# Recognizing a calycin-like protein with a helical minibinder

A surface built from strands and loops poses a problem of balance: a binder must cover nonpolar groups without crowding them, and compensate polar groups for the water they lose. Here the surface belongs to a calycin-like domain-containing protein from Bacteroides heparinolyticus, and the binder has 88 residues. All structures and outcomes are computed predictions, not experimental measurements.

Target sequence: MIPAAKSIAGSYKGDIKCVVGKSESTFENIAFSLAAPNDATVDITVGTFGNPPMAVPAFTVKGVKVTGTDGAYALPATEFSGTTDAGKKYSGTLQGTFAQEKLIVQIKLQYGAMPMPLICTFTGMKQK

Starting binder: DDARTIREIERLLRLVRRLRRKHRKPIHLRIADDLIDNVEEILSLAKALQRRRKAGKDVKILAGYVKEMHKFVIKKIAELEKAIRESQ

Predicted starting complex, target first:
């Protein structure tokens, strides 16, 4: 039996749909990387997405719990925060699901001094 | 149009700066300082939006964000003005 975190670890490619207010756009071919440093959690690296000046540089959310069994897993909400190399602060929550090699991750991202979040949904397939 | 939006945001910045100068209670100053930060950020983004649109590049998320932040700031300024009136 492979532990839940190890079962979903790997590289993913897919689309991120971002929403602010009533505006939305989708960015294609975005990479997510899930590393499993232990049996119960993954560290998720979110690849760069978006367009300048609102491009979001790559960042990692550590300690994301993975629950479930038998190929159907959940990633309960994990809060995160950090600072980009350019000194911009960010924070938010990340949650998601995995089934049938497909990862769906919702990210509510507060970025910089902006008073409202980007609501982002990644949908991607596990790469071999 | 993008130029009109930039002029409107510049007007809001001048308004909030004026309110900050005239109304010195700590609660009003705190709100005004936060608003000035927000309006300055929106202005920077609105100018970037104009440049990207002129270049024919995709602006959907940026335009949406500028629009929502503009509406947000207008609402917050009205709330600050109301709080000031009620404290007098």
């Amino acid at each position: 039996m492979i532990p839940a975190a190890k079962s979903i670890a790997g590289s993913y490619k897919g689309d991120i749909k971002c929403v602010v207010g009533k505006s939305e756009s989708t960015f294609e071919n975005i990479a997510f990387s899930l590393a499993a440093p232990n049996d119960a959690t993954v560290d998720i690296t979110v690849g760069t997405f978006g367009n300048p000046p609102m491009a979001v540089p790559a960042f990692t959310v550590k300690g994301v719990k993975v629950t479930g069994t038998d190929g159907a897993y959940a990633l309960p909400a994990t809060e995160f925060s950090g600072t980009t190399d350019a000194g911009k602060k960010y924070s938010g929550t990340l949650q998601g699901t995995f089934a049938q090699e497909k990862l769906i991750v919702q990210i509510k991202l507060q970025y910089g001094a902006m008073p409202m979040p980007l609501i982002c949904t990644f949908t991607g397939m596990k790469q071999k | 149009d993008d130029a009109r939006t930039i002029r409107e945001i510049e007007r809001l910045l001048r308004l909030v700066r004026r309110l900050r100068r005239k109304h010195r209670k700590p609660i009003h100053l705190r709100i005004a300082d936060d608003l000035i930060d927000n309006v300055e950020e929106i202005l920077s983004l609105a100018k970037a939006l104009q440049r990207r649109r002129k270049a024919g590049k995709d602006v959907k998320i940026l335009a949406g964000y500028v629009k929502e932040m503009h509406k947000f700031v207008i609402k917050k300024i009205a709330e600050l003005e109301k709080a000031i009136r009620e404290s007098q």

Each trial modifies the working design, the best so far, and is judged against it.

## Trial 1

Asp58→Asn + Ile61→Leu alters the binder's loop before helix 3. The starting design has no reliable placement, so neither original residue has assignable contacts. Our model suggests that the pair barely affects recognition, and it is set aside. Leu61 meets target Cys18 and Phe27, while Asn58 finds no lasting partner.

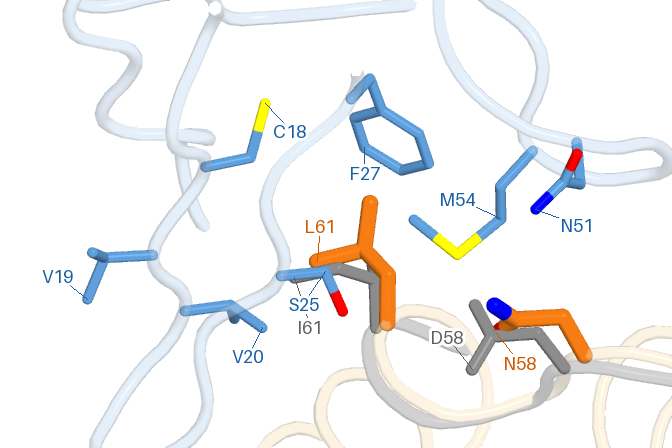
Asp58→Asn + Ile61→Leu near target Cys18, Phe27 and Asn51, with old side chains gray, new ones orange and target residues blue. Here and below, any dashes link polar atoms that lie close in one sampled model; a bond that most other predictions lack is treated as absent in the text.

## Trial 2

Lys60→Phe + Tyr65→Arg changes that loop and helix 3, again without known contacts. In our computational screen, the pair is predicted to weaken binding and is dropped. The variant also lacks a dependable pose, leaving the cause unclear.

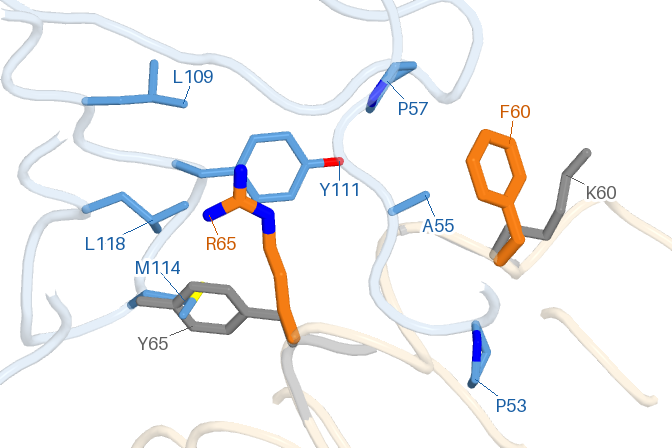
Lys60→Phe + Tyr65→Arg near target Pro53, Tyr111 and Met114, with the old binder overlaid on the new pose.

## Trial 3

Glu41→Phe + Ile61→Leu changes helix 2 and the loop of the still unplaced binder. This variant's predicted association is stronger, and it becomes the working design. Phe41 rests on target Met114, while Leu61 contacts target Phe27 and Met54 and forms a backbone hydrogen bond with Ser25. Nonpolar burial at two points may settle the binder, though neither replacement is tested alone.

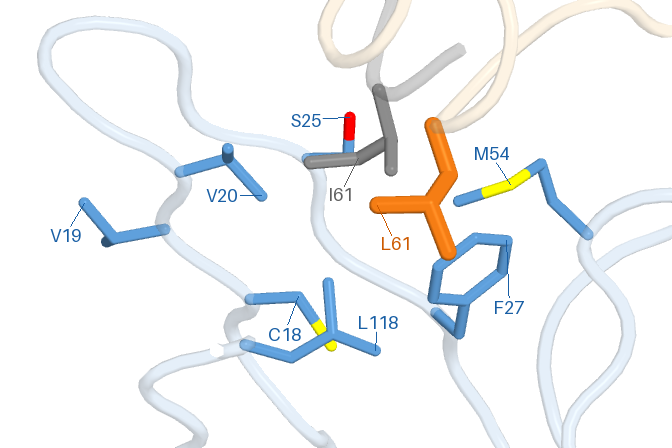
Ile61→Leu beside target Ser25, Phe27 and Met54.

## Trial 4

Arg52→Met replaces a helix 2 residue that hydrogen-bonds to the backbone of target Pro52. On assessment, the variant is predicted to fall far short of the working design and is discarded. No reliable pose remains. Methionine offers length but no hydrogen-bond donor, suggesting that arginine's polar tip matters.

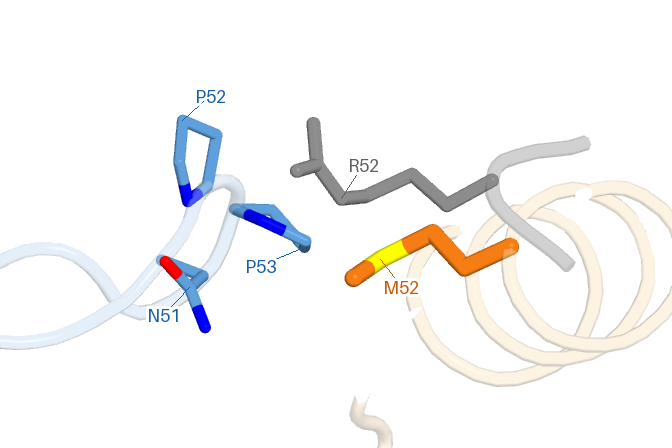
Arg52→Met beside target Asn51, Pro52 and Pro53.

## Trial 5

Glu68→Gly removes a helix 3 side chain that lies against target Val20, Gly21 and Met116 and hydrogen-bonds to Ser23. Once it is gone, the binder is expected to hold much more loosely, so Glu68 stays. The placement becomes uncertain. Glycine gives up the side-chain contacts and may also destabilize the helix.

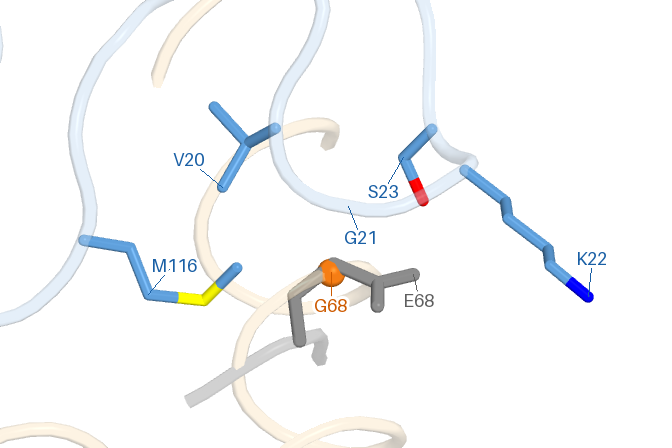
Glu68→Gly near target Val20, Gly21, Ser23 and Met116.

## Trial 6

Ala48→Glu + Arg52→Gln alters the helix 2 residues that touch target Pro53 and the Pro52 backbone, respectively. With both applied, predicted binding is reduced, and neither is kept. The model yields no trustworthy pose. A carboxylate against proline or a shorter donor at 52 could be responsible.

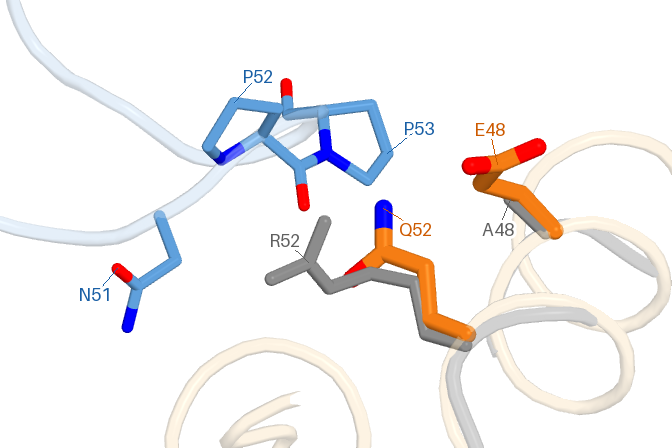
Ala48→Glu + Arg52→Gln near target Pro52 and Pro53, with the variant overlaid on the earlier pose.

## Trial 7

Asp58→Asn neutralizes a loop residue hydrogen-bonded to target Asn51. Our model suggests essentially unchanged recognition, so Asp58 remains. The amide preserves the hydrogen bond and adds some packing on Asn51, implying that the charge is dispensable.

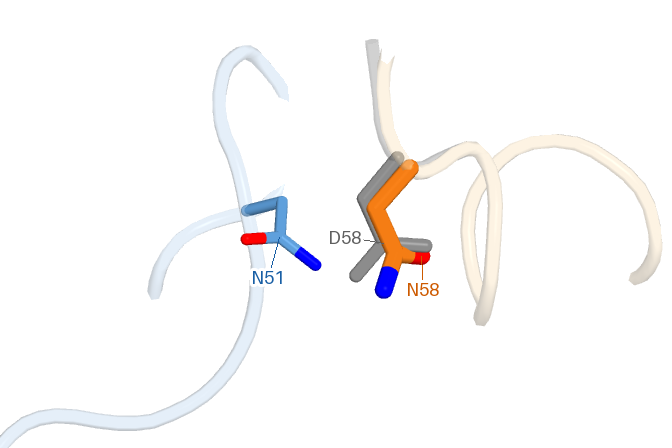
Asp58→Asn beside target Asn51.

## Trial 8

Asn38→Leu replaces a helix 2 amide lying against target Pro115. The screen predicts weaker binding, and the replacement is dropped. The binder loses its defined placement. Leucine might seem a natural partner for proline, but its bulk or lack of polarity apparently suits this spot poorly.

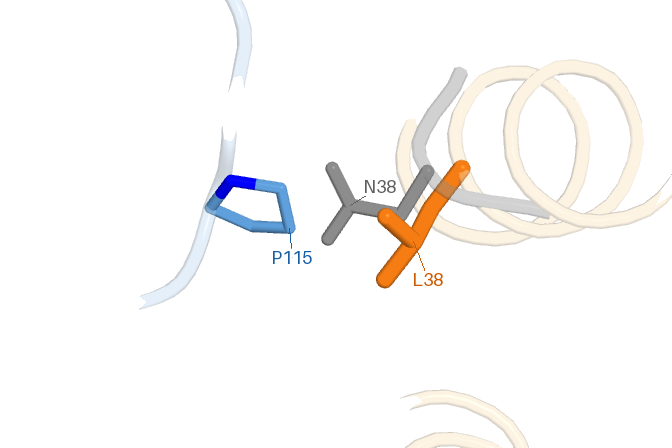
Asn38→Leu beside target Pro115.

## Trial 9

Leu62→Trp enlarges a loop residue resting on target Pro53 and Met54. In this variant the modelled association is far stronger, and Trp62 is carried forward. It keeps both partners, adds target Asn51 and hydrogen-bonds to that residue's backbone.

The pose also shifts. Binder Asn38 gains a hydrogen bond to the target Ala113 backbone, and Phe41 reaches target Met54 and Ala113. Binder Leu61 loses target Ser25 and Met54, and Tyr65 loses target Met114. The benefit probably combines the broad indole surface with this reseating.

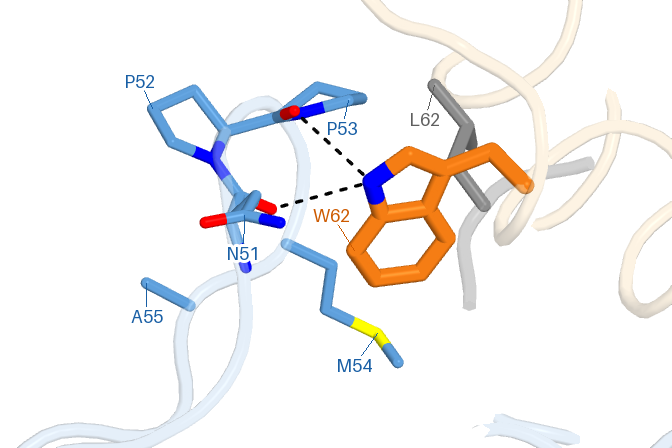
Leu62→Trp beside target Asn51, Pro53 and Met54.

## Trial 10

Tyr65→Trp changes a helix 3 ring that touches target Val20, Ser23 and Leu118 and hydrogen-bonds to the Cys18 backbone. The variant is predicted to outperform the working design and succeeds it. Trp65 retains the packing, extends it to target Cys18, Ser25, Phe27 and Met54, and hydrogen-bonds to the Ser23 backbone instead. Binder Met69 gains target Met116, while Arg52 loses packing on target Pro52. Wider coverage of the strands plausibly explains the gain.

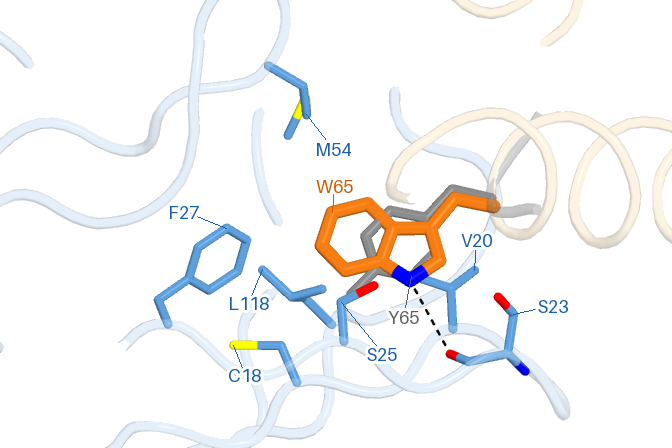
Tyr65→Trp among target Cys18, Val20, Ser23 and Phe27.

## Trial 11

Met69→Leu replaces a helix 3 residue nestled against target Met114, Pro115 and Met116. With leucine in place, the binder is expected to grip much more loosely, so Met69 stays. Leu69 keeps all these partners and adds target Val20, so the contacts do not explain the loss. A flexible, unbranched chain may simply fit better.

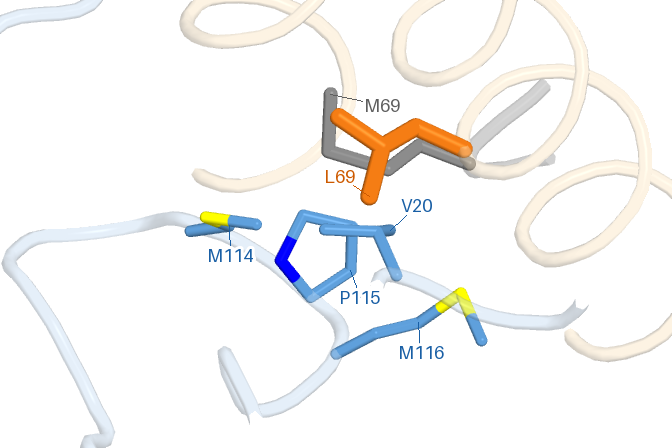
Met69→Leu beside target Val20, Met114, Pro115 and Met116.

## Trial 12

Ala48→Leu + Glu68→Arg changes both contacting helices. Ala48 touches target Pro53, while Glu68 lies along target Val20, Gly21 and Lys22, hydrogen-bonding to the Lys22 backbone. With the pair applied, computed binding is greatly reduced, and both are rejected. Leu48 still touches Pro53, but Arg68 retains only packing on Lys22. Lost contacts, repulsion from that lysine or crowding at 48 could each contribute.

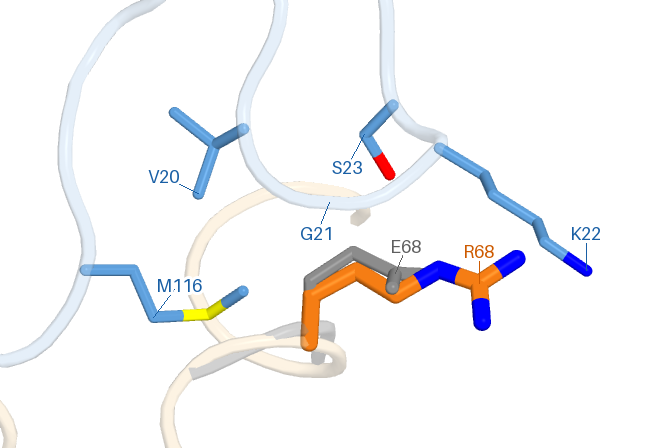
Glu68→Arg beside target Val20, Gly21 and Lys22.

## Trial 13

Phe41→Thr + Arg52→Val shortens two helix 2 residues. Phe41 covers target Met54, Ala113 and Met114, and Arg52 bonds to the target Pro52 backbone. Our model suggests that the pair severely hinders recognition, and it is discarded. Thr41 loses Met54, and Val52 makes no persistent contact. Both are β-branched, so poorer helix formation may compound their shorter reach.

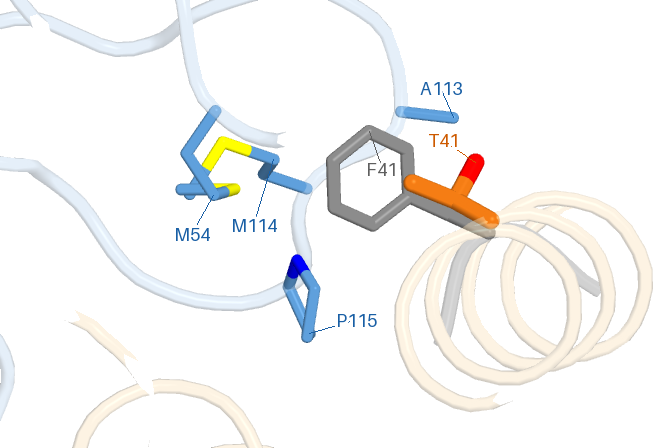
Phe41→Thr near target Met54, Ala113 and Met114.

## Trial 14

Gly64→Asn adds a side chain where helix 3 only grazes target Ser23. The screen predicts roughly unchanged binding, and Gly64 is retained. Asn64 brushes Ser23 just as lightly, consistent with a peripheral position.

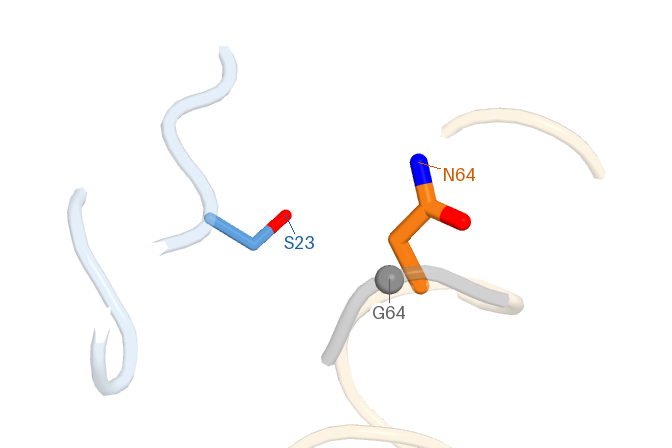
Gly64→Asn near target Ser23.

## Trial 15

Phe41→Glu + Trp65→Phe restores the original residue at 41 and shrinks the ring at 65. Phe41 covers target Met54, Ala113 and Met114, while Trp65 spans the target strands and hydrogen-bonds to the Ser23 backbone. The variant's predicted association is stronger, and it becomes the working design.

Glu41 forms a salt bridge with target Lys88 and a hydrogen bond to the Ala113 backbone, still packing on Ala113 and Met114. Phe65 gives up the hydrogen bond and target Met54 and Leu118, but adds Val19 and Glu24. Binder Arg52 trades its hydrogen bond for packing on target Asn51, and Trp62 loses packing on target Asn51 and Pro53. Charge pairing, a better-fitting ring or both may be responsible.

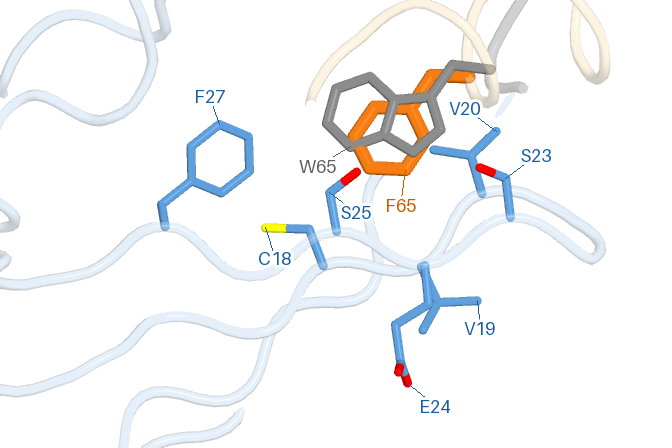
Trp65→Phe against target Cys18, Val19, Val20, Glu24 and Phe27.

## Trial 16

Asn38→Leu is revisited now that Asn38 both touches target Pro115 and hydrogen-bonds to the Ala113 backbone. The variant is predicted to underperform by a wide margin and is dropped. Again no reliable pose emerges. Leucine cannot supply that hydrogen bond, which may explain why the penalty exceeds that in trial 8.

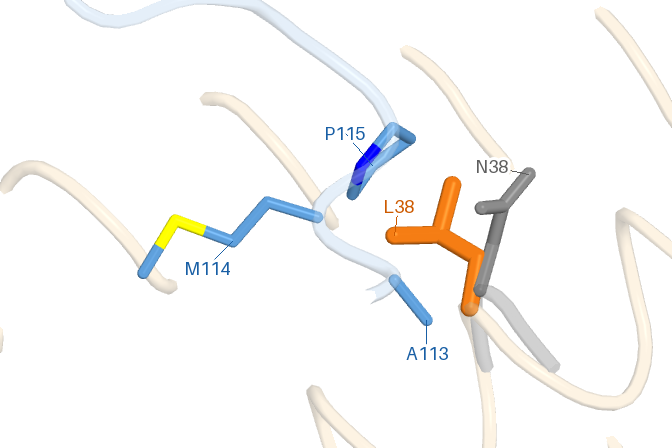
Asn38→Leu near target Ala113 and Pro115, with the variant overlaid on the earlier pose.

## Trial 17

Ala48→Lys replaces the methyl group that helix 2 presents to target Pro53 and Met54. With lysine installed, the binder is expected to hold far more loosely, so Ala48 stays. Lys48 touches only Pro53. Binder Arg52 returns from target Asn51 to the Pro52 backbone, and Phe65 loses target Phe27. The long, charged chain probably disturbs a close fit.

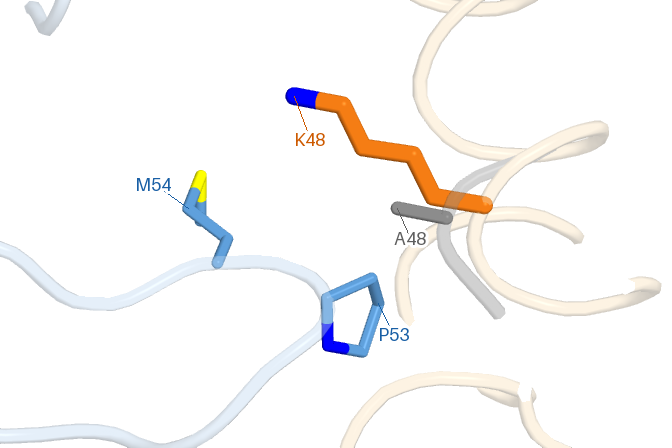
Ala48→Lys beside target Pro53 and Met54.

## What the target asks of a binder

The best design comes from trial 15 and differs from the start by Ile61→Leu + Leu62→Trp + Tyr65→Phe. It is predicted to bind far better, with a confidently modelled interface.

Final binder: DDARTIREIERLLRLVRRLRRKHRKPIHLRIADDLIDNVEEILSLAKALQRRRKAGKDVKLWAGFVKEMHKFVIKKIAELEKAIRESQ

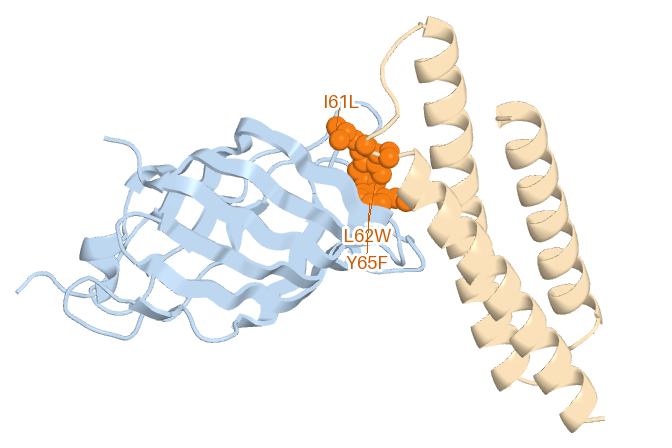
The final complex, with target pale blue, binder pale orange and side chains that differ from the start as orange spheres.

The predictions favor a nonpolar center with aromatic residues at binder positions 62 and 65. Trp62, the clearest single gain, ends up against target Phe27, Met54, Val56 and Met114, hydrogen-bonded to the Met54 backbone. Phe65 and Leu61 cover the target strands. Binder Met69 lies along target Met114 to Met116, and the untested Ile42, Phe72 and Val73 surround target Pro115. Small Ala48 and untested Leu49 meet target Met54.

Around this center, the predictions favor specific polar side chains: Asn38 for the target Ala113 backbone, Glu41 for target Lys88 (supported only together with Phe65), Arg52 by target Asn51 and Pro52, and Glu68 along the target Gly21–Lys22 loop. Binder positions 58 and 64 tolerate asparagine without predicted benefit.

The predictions disfavor leucine at 38 or 69, glycine at 68 and methionine at 52. Every variant that enlarges 48, or replaces Arg52 or Glu68, fares worse, although several carry a second replacement. Added hydrophobicity appears to help only where its shape fits and no useful polar group is sacrificed.